The target was a bacterial DUF4911 domain-containing protein, and the sequence used, which may be one domain of it, was: MEKTKRFIMSREGIGFFKAILESYEEVALLTVLDGKRGDIQVIFPVCFEETVDGIIADMARFGIAFQEVADV
The binder was a minibinder of 90 residues, and its starting sequence was: MSEKEAIKIIVEERKKLVEILKDELPESTIKRLEALVAVITEDPPNSVRHLIVAYAYFKYLMETNPGISKEARKAYKKLEKLVKEFKKNQ

This is the structural model for those sequences.
Amino acid sequence: MEKTKRFIMSREGIGFFKAILESYEEVALLTVLDGKRGDIQVIFPVCFEETVDGIIADMARFGIAFQEVADV
Amino acid sequence: MSEKEAIKIIVEERKKLVEILKDELPESTIKRLEALVAVITEDPPNSVRHLIVAYAYFKYLMETNPGISKEARKAYKKLEKLVKEFKKNQ
């Protein structure tokens, strides 16, 4: 079973998030919906939700600009 | 090698890389990087995640800063090998 999270995220944040997910191997898939807006979608198995939430928390802790948004 | 020993080695190699990068990247970037790499010793239960997140920031910096020296890239490659080996043993 999979979950989706959606963000408006800075260019720096998107690059950083991609690098994190690549380093984990197969934890989540990041899709850029609109690069100009920084509109992204992250899809992941429910069993990795705690890991994904921790990654997001770390990014926020270190000053990456983003906002989680409702899936539209 | 134990998890604690592997983390200690990785922390040491991170310090070396940060010292090299201090002369090559903006101070604000270095301060963020210093905070990222320090958190592994301040929040041990999450050490694996912190290790990976900090390593990913180095990777992002290497990919987005073409002017970074060969010395820094060599140190980064050493760090990359250590992190990959650590992950394989988890």
Both the complexes and the judgements of binding described here were computed, and nothing was measured at the bench.

The first round combined three edits to the starting design: Leu36 to Met, Arg49 to Gly and Ala56 to Val. Predicted binding was much weaker, and the starting design remained the baseline. Leu36, on binder helix 2, had rested against target Phe16 and Phe62. On helix 3, Arg49 had formed a salt bridge with target Asp58 and a hydrogen bond to the backbone of Gly54, while Ala56 had sat against Phe16, Ala19 and Ile20. The variant could not be placed reliably on the target, so its new contacts are unknown. Glycine has no side chain with which to replace arginine's charge, which may have contributed, but the three edits cannot be separated.

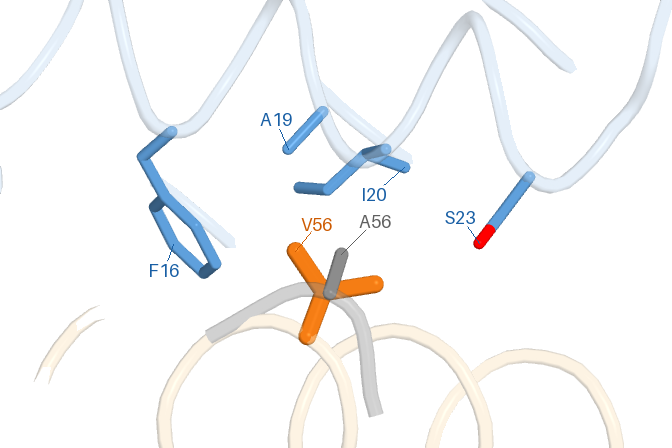
Close-up of Ala56 to Val, with the old side chain in gray, the new one in orange and target residues Phe16, Ala19, Ile20 and Ser23 in blue. Here and below, any dashes link polar atoms that lie close in one sampled model; the description keeps to bonds found in a majority of the models.

In the second round the edits were Ala35 to Ser, Ile40 to Val and Ala56 to Gly. Predicted binding was stronger, and all three were carried into a new baseline. Ala35, on helix 2, had touched target Phe62, a contact that Ser35 did not hold steadily. Position 40 had no steady target contact before or after. Gly56 kept only a light touch on Phe16, Ala19, Ile20 and Ser23, while the unedited Lys59 now reached Ala19. The smaller residue at 56 perhaps let the helix sit more comfortably against the target, though the gain belongs to the set.

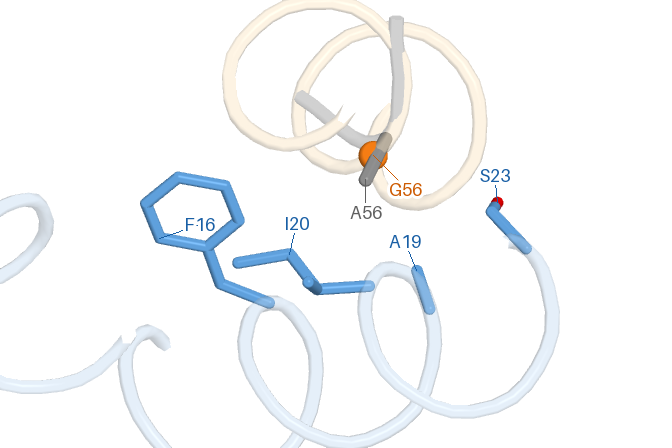
Close-up of Ala56 to Gly, with target residues Phe16, Ala19, Ile20 and Ser23.

Two helix 3 edits made up the third round, Ile52 to Val and Thr64 to Val. Predicted binding was weaker, so neither was kept. Val52 still lay against target Tyr24, as Ile52 had, and residue 64 had no steady contact in either form. Elsewhere, binder Val39 came to rest on target Arg61, and binder Glu42 formed a salt bridge with the same arginine. These contacts give no reason for a loss; if anything, they point the other way.

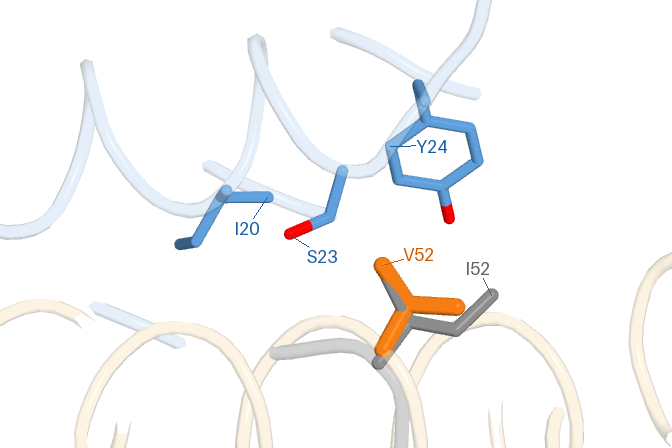
Close-up of Ile52 to Val, with target residues Ile20, Ser23 and Tyr24.

The fourth round brought Arg32 to Asn, Leu36 to Asn and Arg49 to Thr. This combination was predicted to bind more weakly, and the baseline stood. Arg32, on helix 2, had paired with target Glu12 and hydrogen-bonded to the backbone of Phe62; Asn32 kept the second interaction and lost the first. Asn36 still touched Phe62, but with a polar side chain in place of a greasy one. Thr49 stayed against Gly54 without the salt bridge to Asp58, although it also removed a positive charge near target Arg61. The hydrogen bond from binder Tyr57 to Glu12 disappeared too. Losing two charge pairs probably outweighed the new contacts of Val39 with Arg61 and His50 with Asp58.

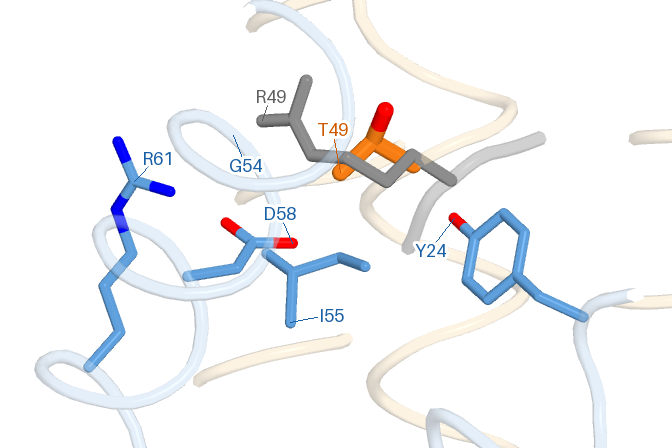
Close-up of Arg49 to Thr, with target residues Tyr24, Gly54, Ile55, Asp58 and Arg61.

For the fifth round, Arg32 to Ser was joined by Asp43 to Glu and Val53 to Ile. Predicted binding was much weaker, and the baseline was unchanged. Arg32 was still the partner of Glu12 and of the Phe62 backbone. Asp43, in a loop, only grazed target Arg61, and its edit preserved the negative charge. Val53, on helix 3, was in contact with Phe16, Ile20, Ile55 and Asp58. No trustworthy placement emerged for the variant. Serine is uncharged and cannot replace arginine's salt bridge, a likely part of the problem, but the larger Ile53 may also have mattered.

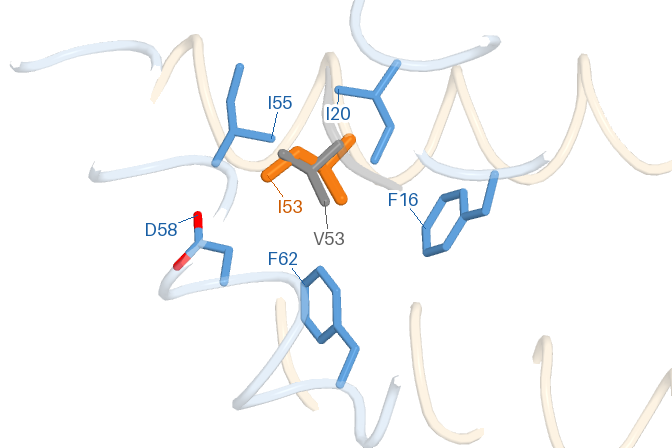
Close-up of Val53 to Ile, with target residues Phe16, Ile20, Ile55, Asp58 and Phe62.

The sixth round tested Arg32 to Gly, Leu36 to Glu and His50 to Asn together. The result was much weaker predicted binding, and the baseline was retained. Besides the loss of Arg32 and its two interactions, the edits replaced Leu36, which rested on Phe62, and His50, a helix 3 residue hydrogen-bonded to target Asp58. The model could not settle on how the variant would dock. Charged glutamate is a poor substitute for leucine beside an aromatic ring, which may explain some of the drop.

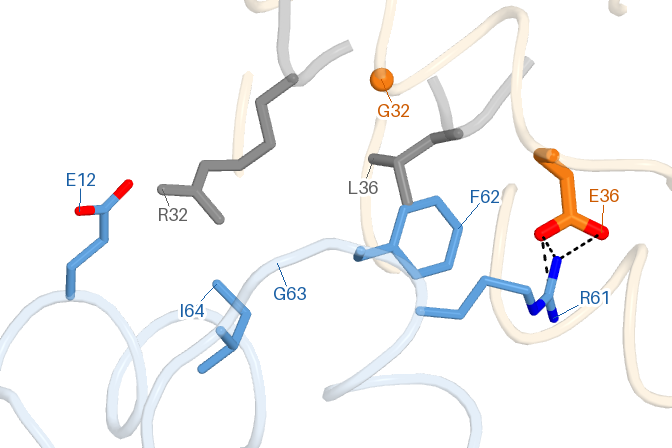
Close-up of Arg32 to Gly and Leu36 to Glu, with target residues Glu12, Arg61, Phe62, Gly63 and Ile64.

Leu36 to Phe and Ile52 to Thr were the edits of the seventh round. They gave weaker predicted binding and were not adopted. Phe36 kept the contact with Phe62 and added one with Asp58, while Thr52 remained against Tyr24. Val39 also gained a contact with Arg61. More contacts did not mean a better prediction here; threonine's greater polarity beside Tyr24 may have cost something, but the contacts do not settle it.

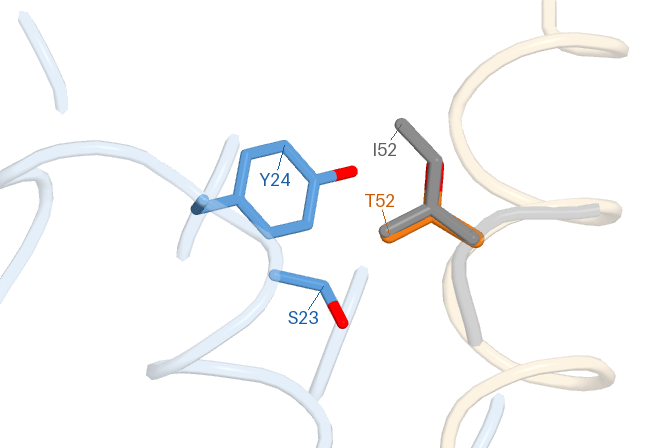
Close-up of Ile52 to Thr, with target residues Ser23 and Tyr24.

The eighth round contained Leu36 to Ile, Ile52 to Val and, on helix 4, Lys87 to Leu. Predicted binding was stronger, and these edits joined the baseline. Ile36 touched both Phe16 and Phe62, where Leu36 had touched only Phe62 in the previous baseline. Val52 held its place against Tyr24. Lys87 had hydrogen-bonded to the backbone of Ser23, whereas Leu87 merely brushed that residue. The extra greasy contact at 36 perhaps helped, but the gain cannot be assigned to one edit. Val52, part of a weaker pair earlier, was evidently acceptable in this company.

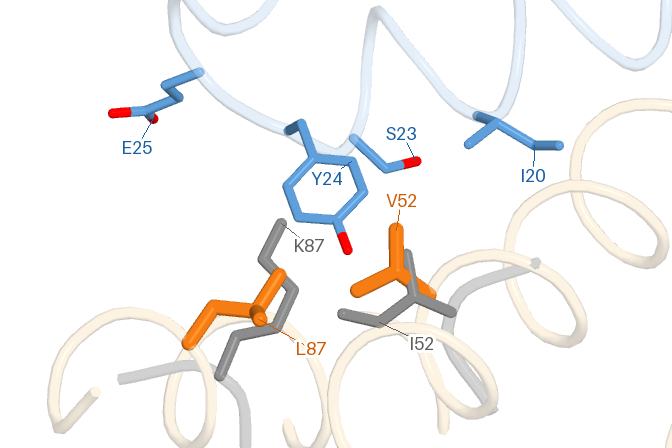
Close-up of Ile52 to Val and Lys87 to Leu, with target residues Ile20, Ser23, Tyr24 and Glu25.

The ninth round paired Arg32 to Glu with Lys59 to Ile. Predicted binding fell sharply, and the baseline was kept. Both positions had carried a positive charge facing a negative one on the target: Arg32 opposite Glu12, and Lys59 opposite Glu22, with Lys59 also lying along Ala19. The variant had no dependable docked arrangement. Glu32 would put like charges together and Ile59 would remove a charge pair, so poorer electrostatics are a reasonable inference.

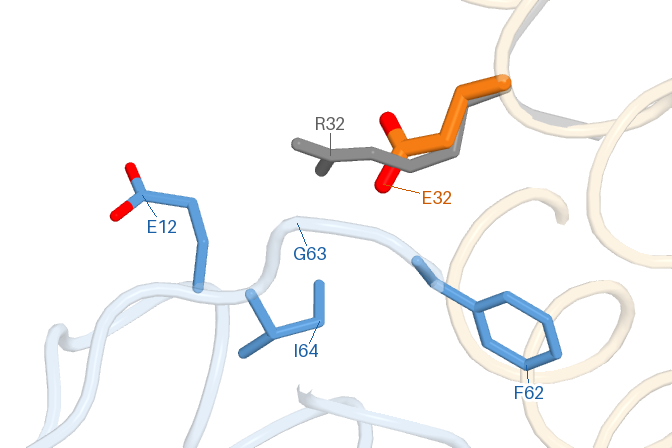
Close-up of Arg32 to Glu, with target residues Glu12, Phe62, Gly63 and Ile64.

Three edits formed the tenth round: Arg32 to Asn, Tyr57 to Val and Tyr60 to Gln. They produced much weaker predicted binding, so the baseline did not move. On helix 3, Tyr57 had hydrogen-bonded to Glu12 and rested on Phe16, while Tyr60 had covered Glu12, Gly15 and Phe16. The variant's position on the target was too uncertain to interpret. Two aromatic rings and a positive charge were lost from one neighborhood, which plausibly explains the fall without showing which loss mattered most.

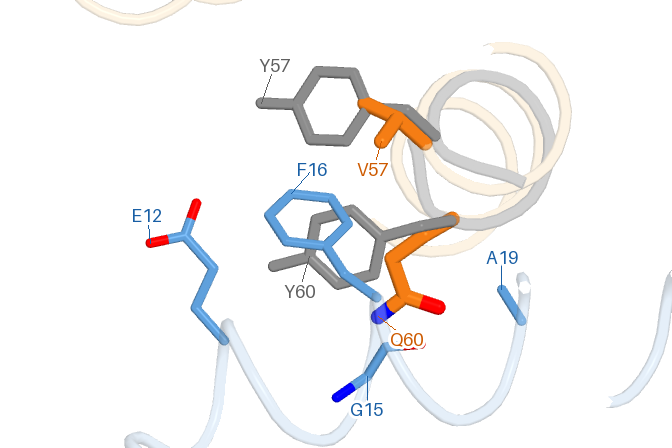
Close-up of Tyr60 to Gln and Tyr57 to Val, with target residues Glu12, Gly15, Phe16 and Ala19.

In the eleventh round, Asp23 to Ser on helix 1 accompanied Ser35 to Ala. Predicted binding was essentially unchanged, and the baseline was left as it was. Residue 23 had no steady target contact in either form, and residue 35 made the same faint contact with Phe62 as serine or alanine. The two side chains are similarly small, which fits the flat result.

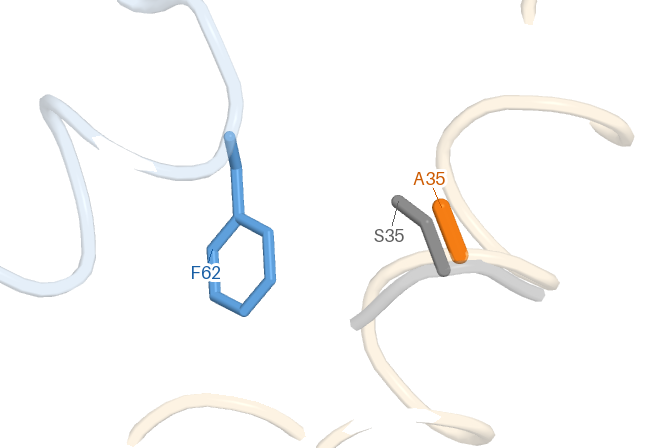
Close-up of Ser35 to Ala, with target residue Phe62.

The twelfth round changed helix 3 three times: Val52 to Ala, Tyr57 to His and Lys59 to Pro. Predicted binding was much weaker, and none of the edits was kept. Val52 had met Tyr24, Tyr57 had served Glu12 and Phe16, and Lys59 had paired with Glu22 while touching Ala19. The variant's docking could not be modelled with confidence. Proline commonly disrupts a helix, so Lys59 to Pro is a strong suspect, though not an isolated one.

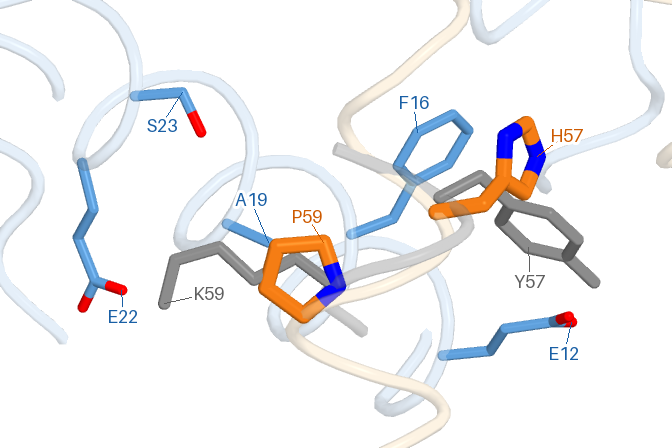
Close-up of Tyr57 to His and Lys59 to Pro, the variant laid onto the earlier design's pose, with target residues Glu12, Phe16, Ala19, Glu22 and Ser23.

The thirteenth round edited Arg14 to Met on helix 1 and Lys88 to Arg on helix 4. Predicted binding was stronger, and both edits entered the baseline. Neither position had a steady target contact before or after. Ile36 lost its contact with Phe16, and Tyr57 its hydrogen bond to Glu12, so the interface offers no explanation for the gain.

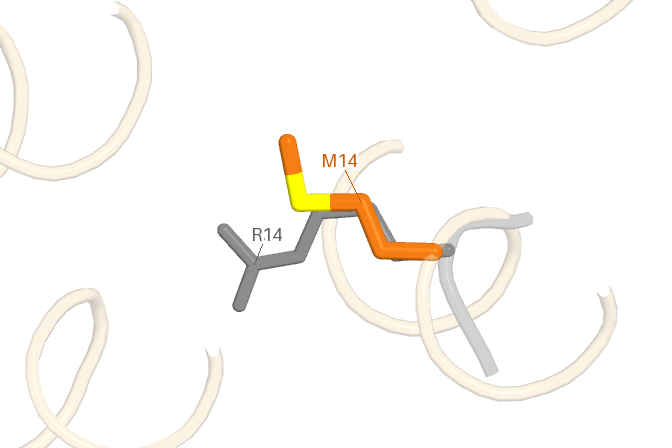
Close-up of Arg14 to Met, with no target residue close enough to be drawn.

Ser35 to Val, Ile36 to Tyr and Lys59 to Thr came together in the fourteenth round. Predicted binding was much weaker, and the baseline held. Ser35 and Ile36 had both rested on Phe62, and Lys59 had paired with Glu22 and lain against Ala19. The model offered no reliable placement for the variant. Two bulkier residues beside Phe62 may have crowded the site, while threonine gave up the lysine's charge.

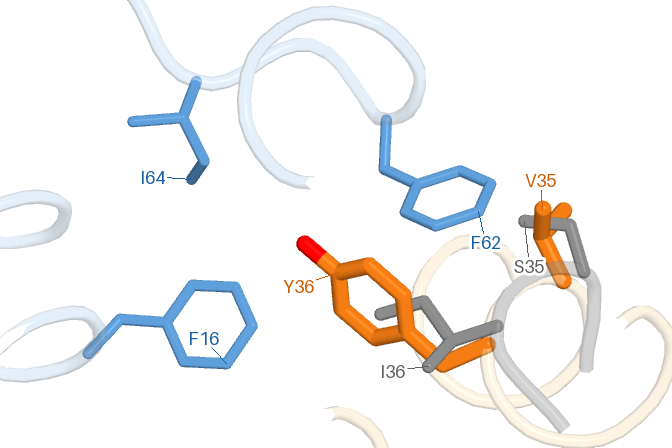
Close-up of Ile36 to Tyr and Ser35 to Val, with target residues Phe16, Phe62 and Ile64.

The fifteenth round consisted of Lys59 to Asn and Tyr60 to Ile. Much weaker predicted binding followed, and the baseline was preserved. This time the variant's contacts could be read. Asn59 only skimmed Ala19 and lost the salt bridge to Glu22; Ile60 touched Gly15 and Ala19 but no longer Glu12 or Phe16. Tyr55 also left Ser23. The missing charge pair and aromatic ring are the likeliest reasons.

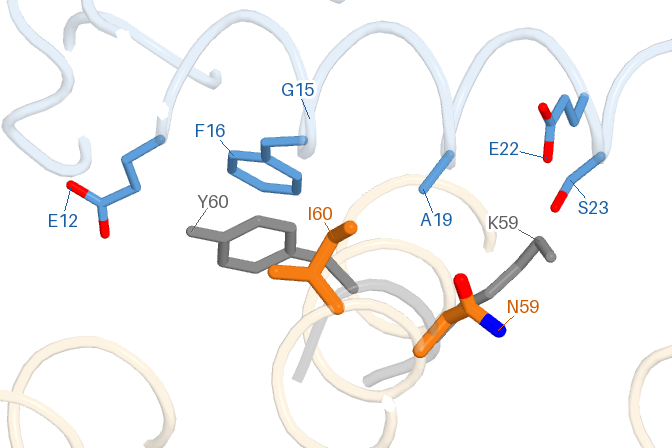
Close-up of Tyr60 to Ile and Lys59 to Asn, with target residues Glu12, Gly15, Phe16, Ala19, Glu22 and Ser23.

Leu33 to Ala and Ser35 to Ala, both on helix 2, were the sixteenth round's edits. Predicted binding showed no meaningful change, and the baseline stayed in place. Residue 33 had no steady target contact, and Ala35 met Phe62 just as Ser35 had. Ile36 regained Phe16, without visible benefit. Again, the similar size of serine and alanine fits the result.

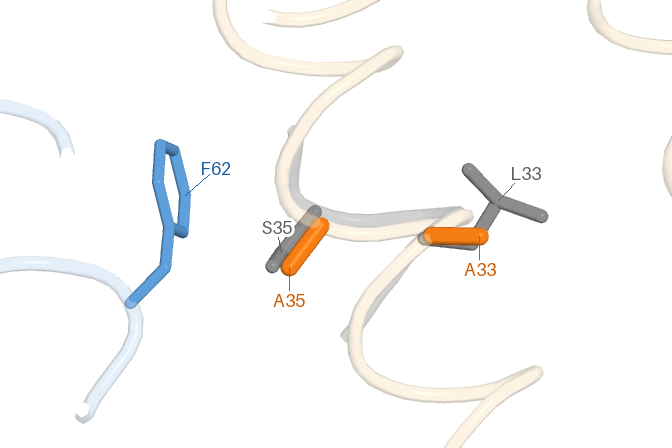
Close-up of Ser35 to Ala and Leu33 to Ala, with target residue Phe62.

The seventeenth round joined Arg32 to Leu with Val39 to Ile. Predicted binding was weaker, and the baseline was not replaced. Leu32 lay against Phe62 but gave up the salt bridge to Glu12 and the hydrogen bond to the Phe62 backbone. Ile39 stayed on Arg61 and lost Phe62. An uncharged side chain opposite Glu12 probably contributed.

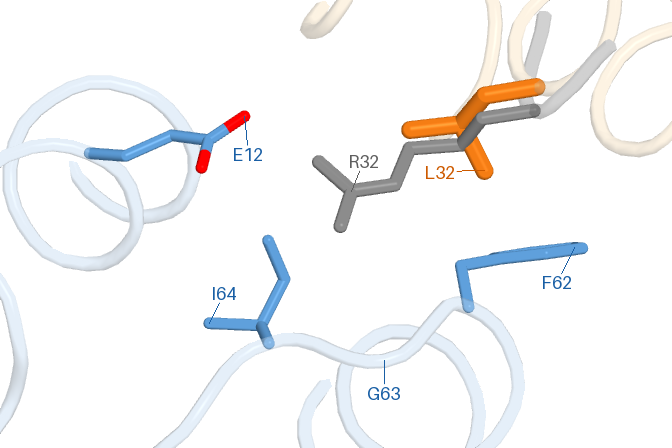
Close-up of Arg32 to Leu, with target residues Glu12, Phe62, Gly63 and Ile64.

The eighteenth round held Tyr55 to Arg, Tyr60 to Trp and Glu63 to Ala. Predicted binding was much weaker, and the edits were set aside. Arg55 exchanged a tyrosine's contact with Ser23 for a hydrogen bond to it. Trp60 still covered Glu12, Gly15 and Phe16, and Ala63 removed a negative charge near target Glu22. Lys59 kept its salt bridge but lost its closer contact with Glu22. The contacts do not account for so large a drop; tryptophan's extra bulk is one possibility.

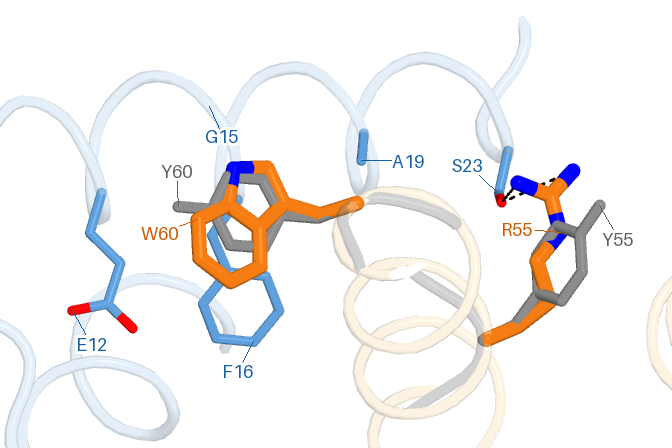
Close-up of Tyr60 to Trp and Tyr55 to Arg, with target residues Glu12, Gly15, Phe16, Ala19 and Ser23.

The best design was therefore the baseline set in the thirteenth round, with predicted binding much stronger than that of the starting design. Its sequence was: MSEKEAIKIIVEEMKKLVEILKDELPESTIKRLESIVAVVTEDPPNSVRHLVVAYGYFKYLMETNPGISKEARKAYKKLEKLVKEFLRNQ

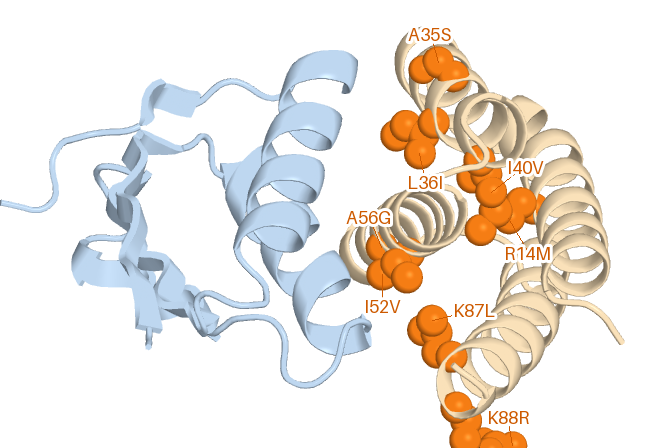
The whole final complex, with the target in pale blue, the binder in pale orange and the side chains that differ from the start as orange spheres.

Taken together, the predictions favored a binder that meets this target's acidic residues with positive charge and its greasy patch with well-fitted apolar and aromatic side chains. Arginine was favored at 32, opposite Glu12 and the Phe62 backbone, and at 49, opposite Asp58; lysine was favored at 59, opposite Glu22. Every replacement tried at these positions came in a weaker combination. Tyrosine at 57 and 60 covered Phe16, and no substitute tried at either position, even tryptophan at 60, appeared in a successful set.

Near Phe62, position 36 favored a branched aliphatic residue, leucine or isoleucine, over polar, charged or aromatic ones, while 35 accepted serine or alanine equally. Position 56 favored a very small residue, and valine at 52 was workable against Tyr24. Val39, Val53, His50 and Tyr55 were best left alone on this evidence, though each was altered only once and in company. The main things to avoid were lost or reversed charge at 32, lost charge at 59, proline within helix 3 and added bulk at 56. Because edits were always combined, these remain leanings, not isolated effects, and the gain from edits at 14 and 88 shows that contacts alone did not explain every prediction.